Designing a nanobody against ArsD

The target is ArsD, the arsenical resistance operon transcriptional repressor from Bacillota: MENQTKTKIIVYGLKNDAPAQSGGCGCGPEGCGPQATMGEMYDEMVADLSGKMDNLEFEFIDVMENDLDDESEVVDLMKKEFPIPYVQINDKLRFYGGISSQAIYNDITKA

The starting nanobody, numbered sequentially along its chain: DVQLQASGGGSVQAGGSLRLSCVASQNVSNFLGIGWYRQVPGSQRERVALIIQAVIFYAGSVEGRFTISRDNAKNSIYLQMNNLKPEDSAVYYCRANLGRGYWGQGTQVTVSS

Folding the sequences together gives this model.
């Protein structure tokens, strides 16, 4: 069997803090509700996608606890004040301001 | 490179106040994030307060008592600490992030009961 290419999903945010945009995270019918942290939103995304897909790799990077590449897309978006969290898929920033399992699933399966 | 000079630590009785200052060698308006951290010997460094993308975050243990701010004209970052408790005793550090993170020297805060 050939090795399948793994899809790398990296979330950049603040692990112990909720996004500043409450209600903008693409939650269910009632909205976001309680103050989930970006780390908790990440964990829920991991659990959901792992149940639907194989060949995924996940990482959470806290933007204040790690050095970031000054020339990266992440730093560029932060300078432009795009709201965290950011979702990077295969080294390209695809989403910002929230973590949506459905949006990520659609992006991966569309390719 | 960024140099950060922290000051304002000292000893105070419980219920007292202190103001920490951190002067930067660059324009603080260029920072992606700025924050204050503290560390008690034998423990991991704890984030106390953070400004990132104009949003302010506090640790739950200090919310309502501590206020982080910045003064772009003075290239300074402040932590106003009110109603201090013995458990607030630690070495306090300022941190600035421009992509790469930079740390100031620690300043000791000691709160006696």

Every structure and change in binding described here is computed, and none is measured.

Problem: Round 1 makes the replacement G99V in the binder's CDR3. How would you rate it against the reference, the best design so far?

Solution: Neutral, by prediction, so the reference stays. Valine keeps glycine's backbone hydrogen bond to target L68 and adds side-chain contact with L68, D70 and V75. Binder G101 loses its bond to target D67, which may offset the gain.

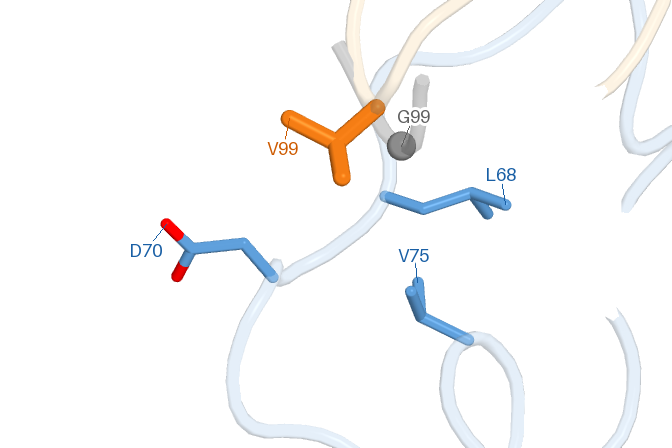
G99V beside target L68, D70 and V75, with the old side chain gray, the new one orange and target residues blue. These views use one predicted model apiece and draw its polar contacts as dashes; the text goes by what most predictions agree on, which may be fewer bonds.

Problem: Does combining I52E in CDR2 with R95S and G101D in CDR3 make predicted binding tighter or looser?

Solution: Far looser, and no reliable complex emerges. In the reference, I52 rests against target L14 and M78, R95 hydrogen-bonds to the backbone of target M64, and G101 bonds to target D67. New acids beside nonpolar or acidic neighbors are plausible culprits, but this round cannot separate the replacements.

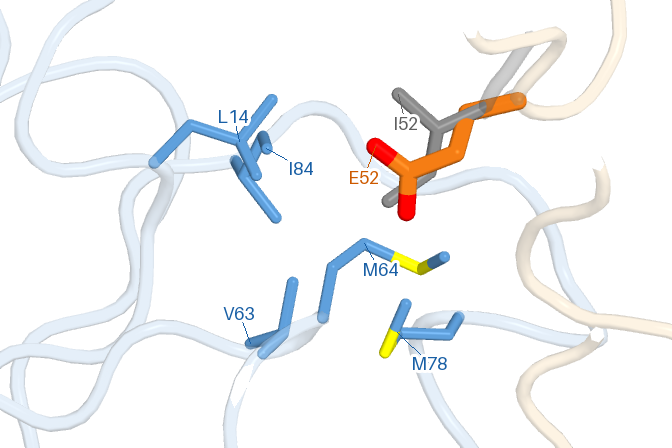
I52E, laid onto the earlier design's pose, near target L14, M64 and M78.

Problem: Imagine a binder differing from the reference only by Q53V in CDR2. How does its predicted affinity compare?

Solution: It is higher, and this becomes the reference. Glutamine hydrogen-bonds to target Y86 and the backbone of F82, whereas valine nestles against target M78 and I84. Hydrogen bonds must compete with water, so covering nonpolar surface may be worth more here.

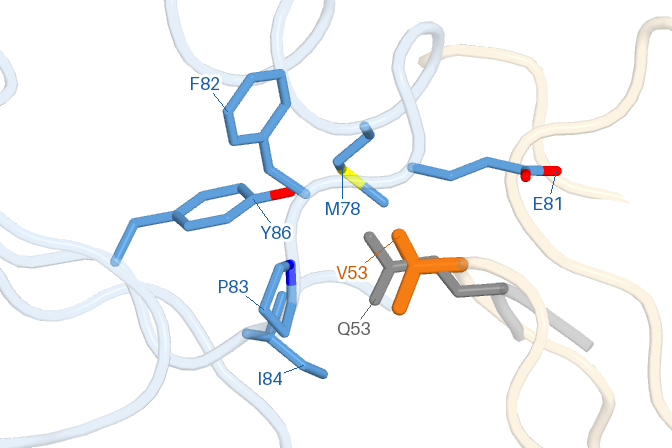
Q53V among target M78, F82, I84 and Y86.

Problem: Is the combination of L32W in CDR1, F57K in CDR2 and G99V in CDR3 neutral?

Solution: No, it is predicted to be detrimental. Tryptophan gives up leucine's contacts with target V75 and K79, keeps M78 and reaches V63, M64 and L68. Lysine retains only target D17, losing phenylalanine's contacts with L14 and M38, and binder N97 loses its bond to the target's V63 backbone. G99V was neutral alone, so suspicion falls on the other two.

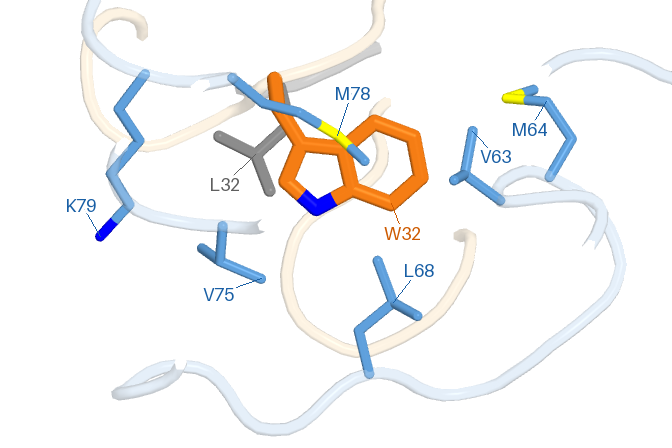
L32W near target V63, M64, L68, V75, M78 and K79.

Problem: Does the binder gain or lose affinity with L32V in CDR1?

Solution: It gains in the prediction and becomes the reference. Valine lets go of target V75 but stays against M78 and K79. In CDR3, new backbone hydrogen bonds join G99 to target D70 and R100 to target L68. The smaller side chain may let that loop settle closer.

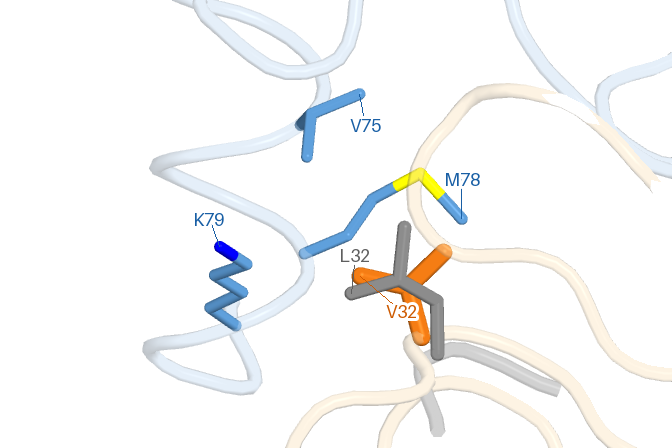
L32V beside target V75, M78 and K79.

Problem: How would you rate L98T in CDR3?

Solution: Most likely neutral, says the prediction, and it is not kept. Leucine and threonine both merely graze target D70 and V75, suggesting that this side chain contributes little. Neighboring G99 and R100 lose some backbone bonds to the target without an evident cost.

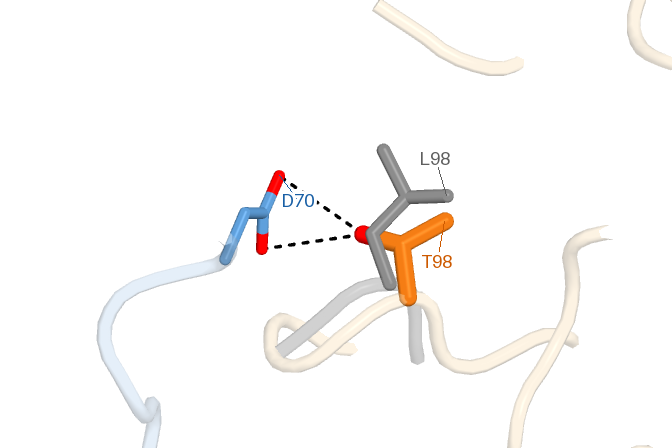
L98T near target D70.

Problem: Does the G33Y variant, changed in CDR1, bind more tightly or more loosely?

Solution: Much more loosely, by prediction, with no dependable placement on the target. Glycine just brushes target M64, and there is probably too little room here for an aromatic ring.

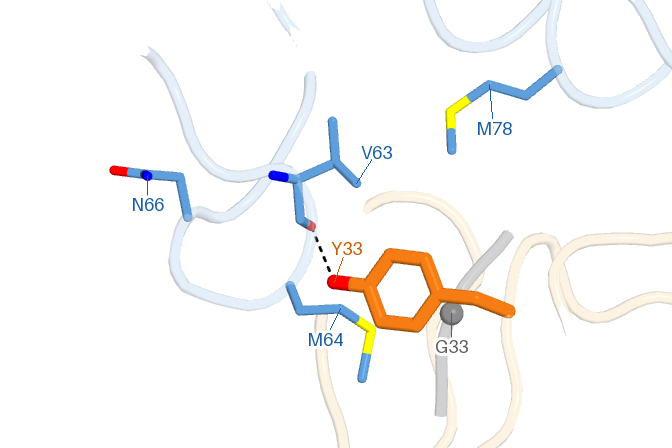
G33Y near target V63, M64, N66 and M78.

Problem: Suppose G101D in CDR3 is the only change. How does affinity compare?

Solution: Predicted affinity is far lower. Glycine's backbone bond to target D67 disappears, and aspartate only skims M64 and D67. The bonds from binder G99 to target D70 and binder R100 to target L68 also go. Repulsion from this acidic target loop is a likely cause, and may have contributed in round 2.

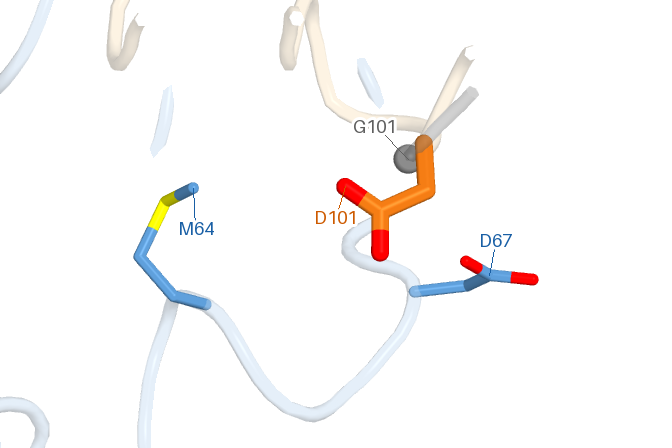
G101D beside target M64 and D67.

Problem: Are G33A in CDR1, F57M in CDR2 and G101S in CDR3 neutral together?

Solution: Yes, as modelled, so the reference stands. Alanine makes firmer contact with target M64, and methionine preserves phenylalanine's contacts with target L14 and D17. Serine loses the bond to target D67, as aspartate did. That hints that aspartate's charge is the greater problem, though gains and losses could be cancelling here.

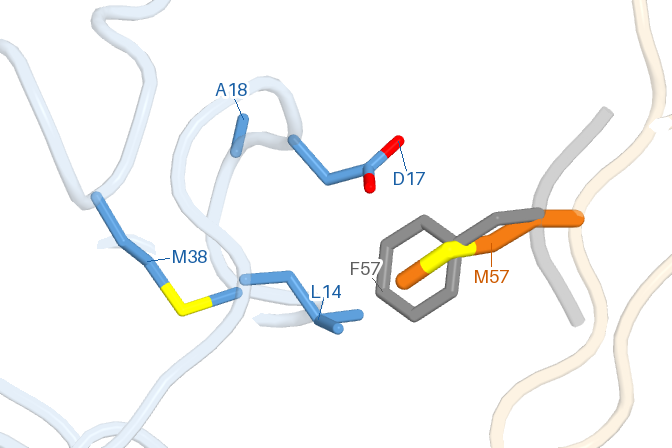
F57M near target L14, D17, A18 and M38.

Problem: Is affinity gained or lost with I52K in CDR2 plus R95K and L98K in CDR3?

Solution: A great deal is lost in the prediction, which finds no convincing complex. Positive charge might seem to suit an acidic target, but binder I52 lies among nonpolar target L14, M64 and M78, where lysine would be costly to bury. Lysine may also fail to reproduce R95's bond to the target backbone. Neither explanation is tested alone.

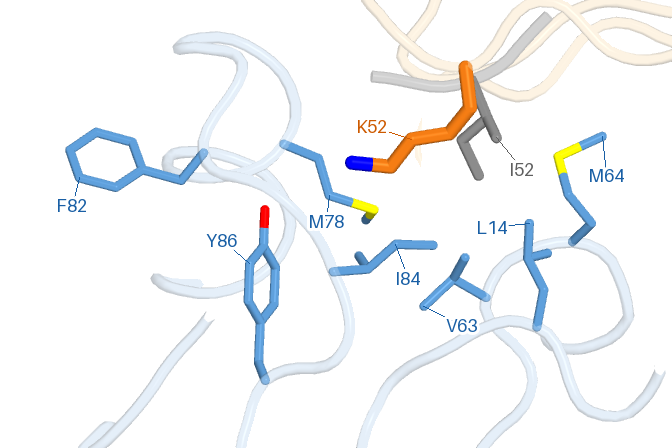
I52K among target L14, M64, M78 and I84.

Problem: How would you rate I52V in CDR2 combined with L98D and G99N in CDR3?

Solution: Very harmful, according to the prediction. The shorter valine keeps target L14 but loses M64 and M78. Aspartate brings a negative charge close to target D67, asparagine loses glycine's bonds to target L68 and D70, and binder R100 loses its backbone bonds too. Any of these could contribute.

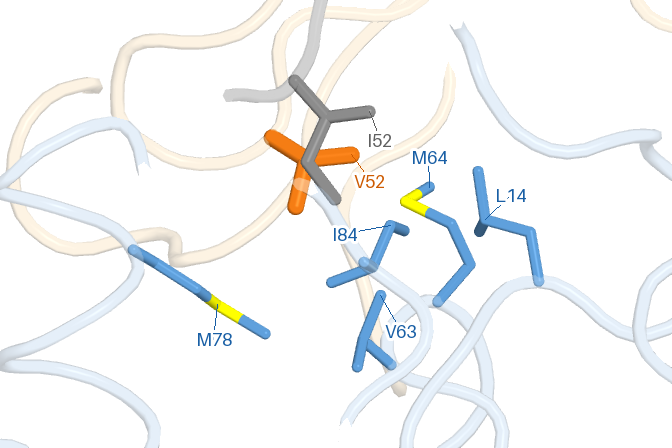
I52V near target L14, M64 and M78.

Problem: Do R95F, N97Y and L98W, all in CDR3, tighten or loosen binding?

Solution: They are predicted to loosen it greatly, leaving no trustworthy arrangement. In the reference, R95 and N97 hydrogen-bond to the target backbone at M64 and V63, respectively. Aromatic rings probably cannot reproduce those bonds and may crowd the loop, though individual blame is unknown.

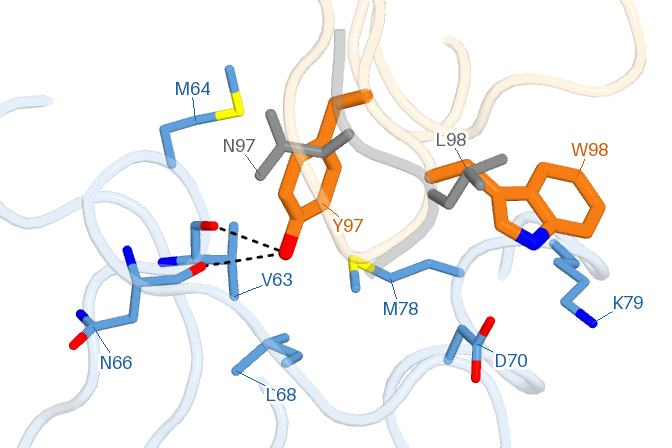
N97Y and L98W near target V63, M64, L68 and D70.

Problem: Imagine only G101H in CDR3. How does affinity compare?

Solution: Predicted affinity is roughly unchanged, and glycine stays. Histidine keeps the backbone bond to target D67, adds bonds to D67 and the V63 backbone, and leans on M64. However, binder V53 loses target I84 and binder G99 loses its bond to target D70. Evidently a large side chain can fit here without improving the whole.

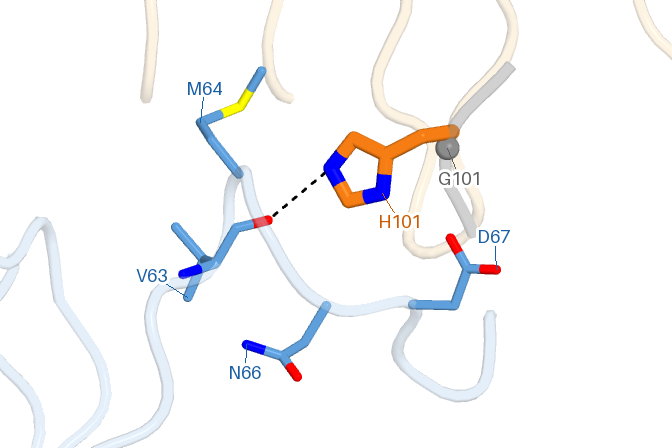
G101H beside target V63, M64 and D67.

Problem: Is it neutral to combine L50S in CDR2 with L98N and G99S in CDR3?

Solution: No, the prediction is strongly detrimental, and the binder's placement is uncertain. In the reference, L50 touches target L14 and M64, L98 is peripheral, and G99 bonds to target L68 and D70. Polar side chains might disturb either region, but these contacts do not identify the cause.

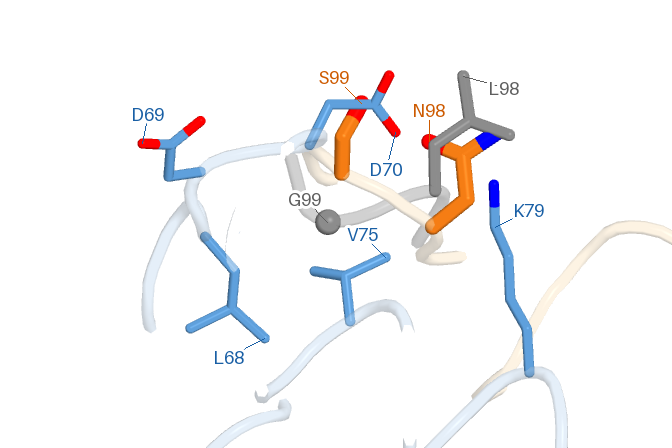
G99S and L98N near target L68, D70 and V75.

Problem: Does N97F in CDR3 gain or lose affinity?

Solution: It is expected to lose affinity. Phenylalanine touches target V63, M64 and L68 but cannot make asparagine's hydrogen bond to the V63 backbone, and binder G99 loses its bond to target D70. Here, unlike round 3, nonpolar contact apparently fails to repay a lost hydrogen bond.

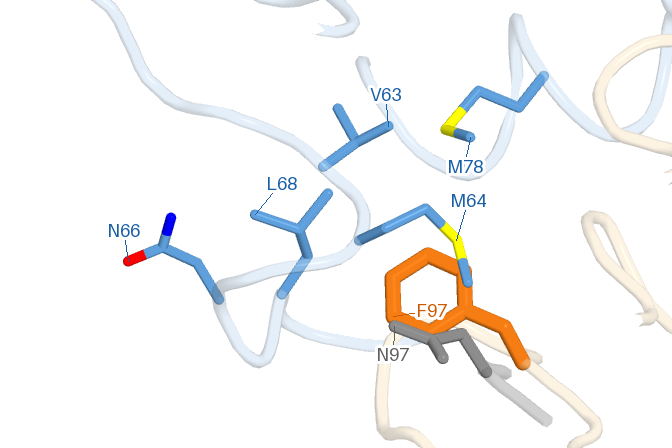
N97F among target V63, M64 and L68.

Problem: How would you rate V53N in CDR2?

Solution: Harmful, by prediction. Asparagine leaves valine's partners, target M78 and I84, for E81, and binder I52 also slips off M78. As with the original glutamine, a polar amide seems less suited to this patch than valine.

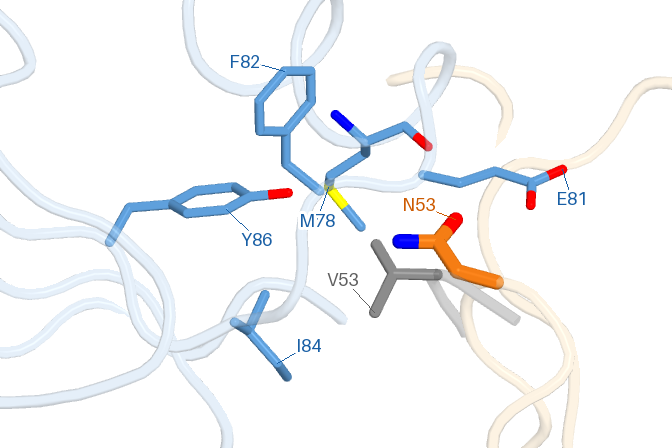
V53N near target M78, E81 and I84.

Problem: With L50G and F57Y in CDR2 and L98Y in CDR3, is binding tighter or looser?

Solution: Tighter, as computed, giving a new reference. Glycine gives up leucine's contacts with target L14 and M64. Y57 keeps target L14 and D17 and adds M38, while Y98 remains peripheral. Binder R95 gains a salt bridge with target D67, framework Y37 bonds to the target's M64 backbone, and binder V53 trades target I84 for E81. Removing bulk may allow a better fit, but no single replacement can claim the credit.

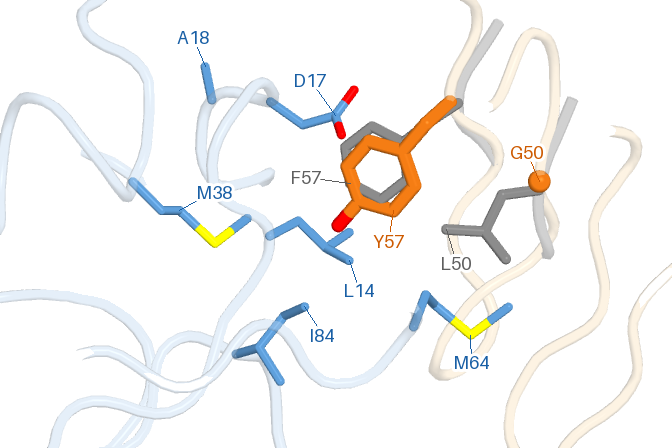
F57Y and L50G near target L14, D17, M38 and M64.

Problem: Picture a binder differing only by V53I in CDR2. How does its affinity compare?

Solution: Predicted affinity is lower. Isoleucine keeps target M78 and E81 and reaches I84. Yet binder A54 loses target E81, Y57 loses target M38, and N97 loses its bond to target V63. The extra carbon may nudge the binder out of position.

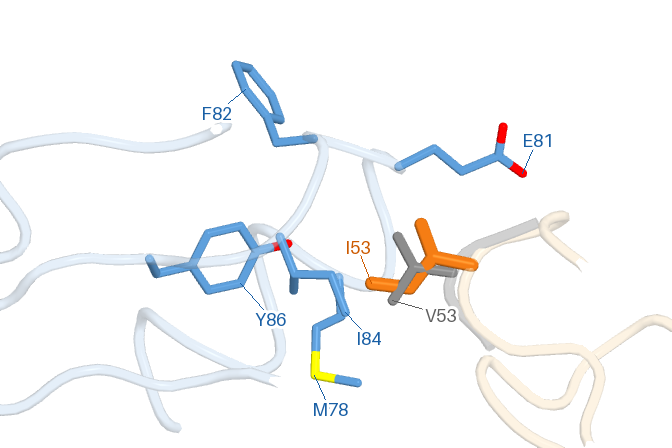
V53I beside target M78, E81 and I84.

Problem: Is Y57I in CDR2 a neutral change?

Solution: No, it is predicted to be very detrimental. Isoleucine retains target D17 but loses L14 and M38, while binder Y37 and R95 lose contacts with target M64. A new salt bridge from framework R47 to target E65 does not compensate. This branched side chain probably lacks the reach of tyrosine, phenylalanine or methionine.

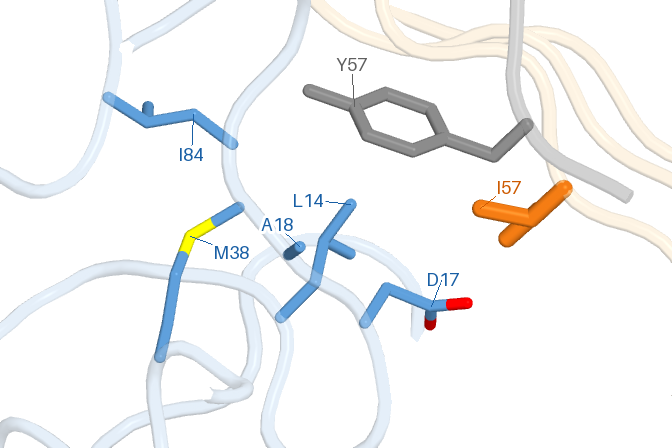
Y57I near target L14, D17 and M38.

The best design overall comes from round 17 and carries L32V, L50G, Q53V, F57Y and L98Y. It is predicted to bind far better than the start, with a confidently modelled interface.

Its sequence: DVQLQASGGGSVQAGGSLRLSCVASQNVSNFVGIGWYRQVPGSQRERVAGIIVAVIYYAGSVEGRFTISRDNAKNSIYLQMNNLKPEDSAVYYCRANYGRGYWGQGTQVTVSS

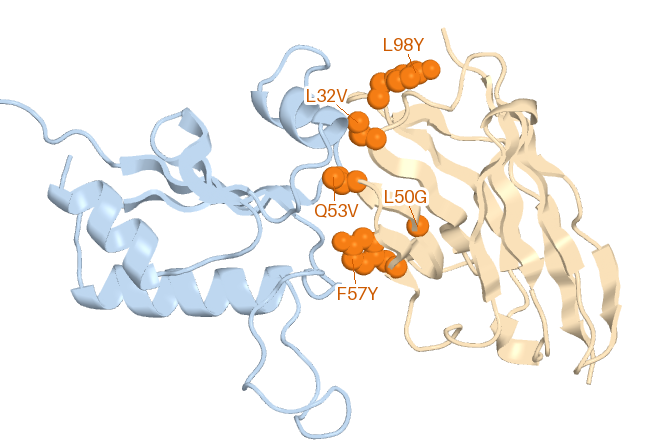
The whole final complex, with the target pale blue, the binder pale orange and side chains that differ from the start as orange spheres.

What does this target want from a binder? The predictions favor closely fitted nonpolar side chains: valine at binder position 32 against target M78 and K79, valine at 53 against M78 and E81, and a long or aromatic residue at 57 that reaches L14. They also favor retaining I52 against target L14 and M64, although it was only ever replaced alongside other residues.

Along the target loop from V63 to D70, the favored design relies on hydrogen bonds from binder Y37, R95, N97 and the backbone of residues 99 to 101. Binder R47 and R95 form salt bridges with target D17 and D67. Position 98 accepts threonine, and the best design has tyrosine there and glycine at 50.

The predictions argue against a bulky ring at binder position 33, an amide or anything larger than valine at 53, isoleucine at 57, phenylalanine at 97, and negative charge near target D67. Added contacts appear to help only when the rest of the interface can still fit.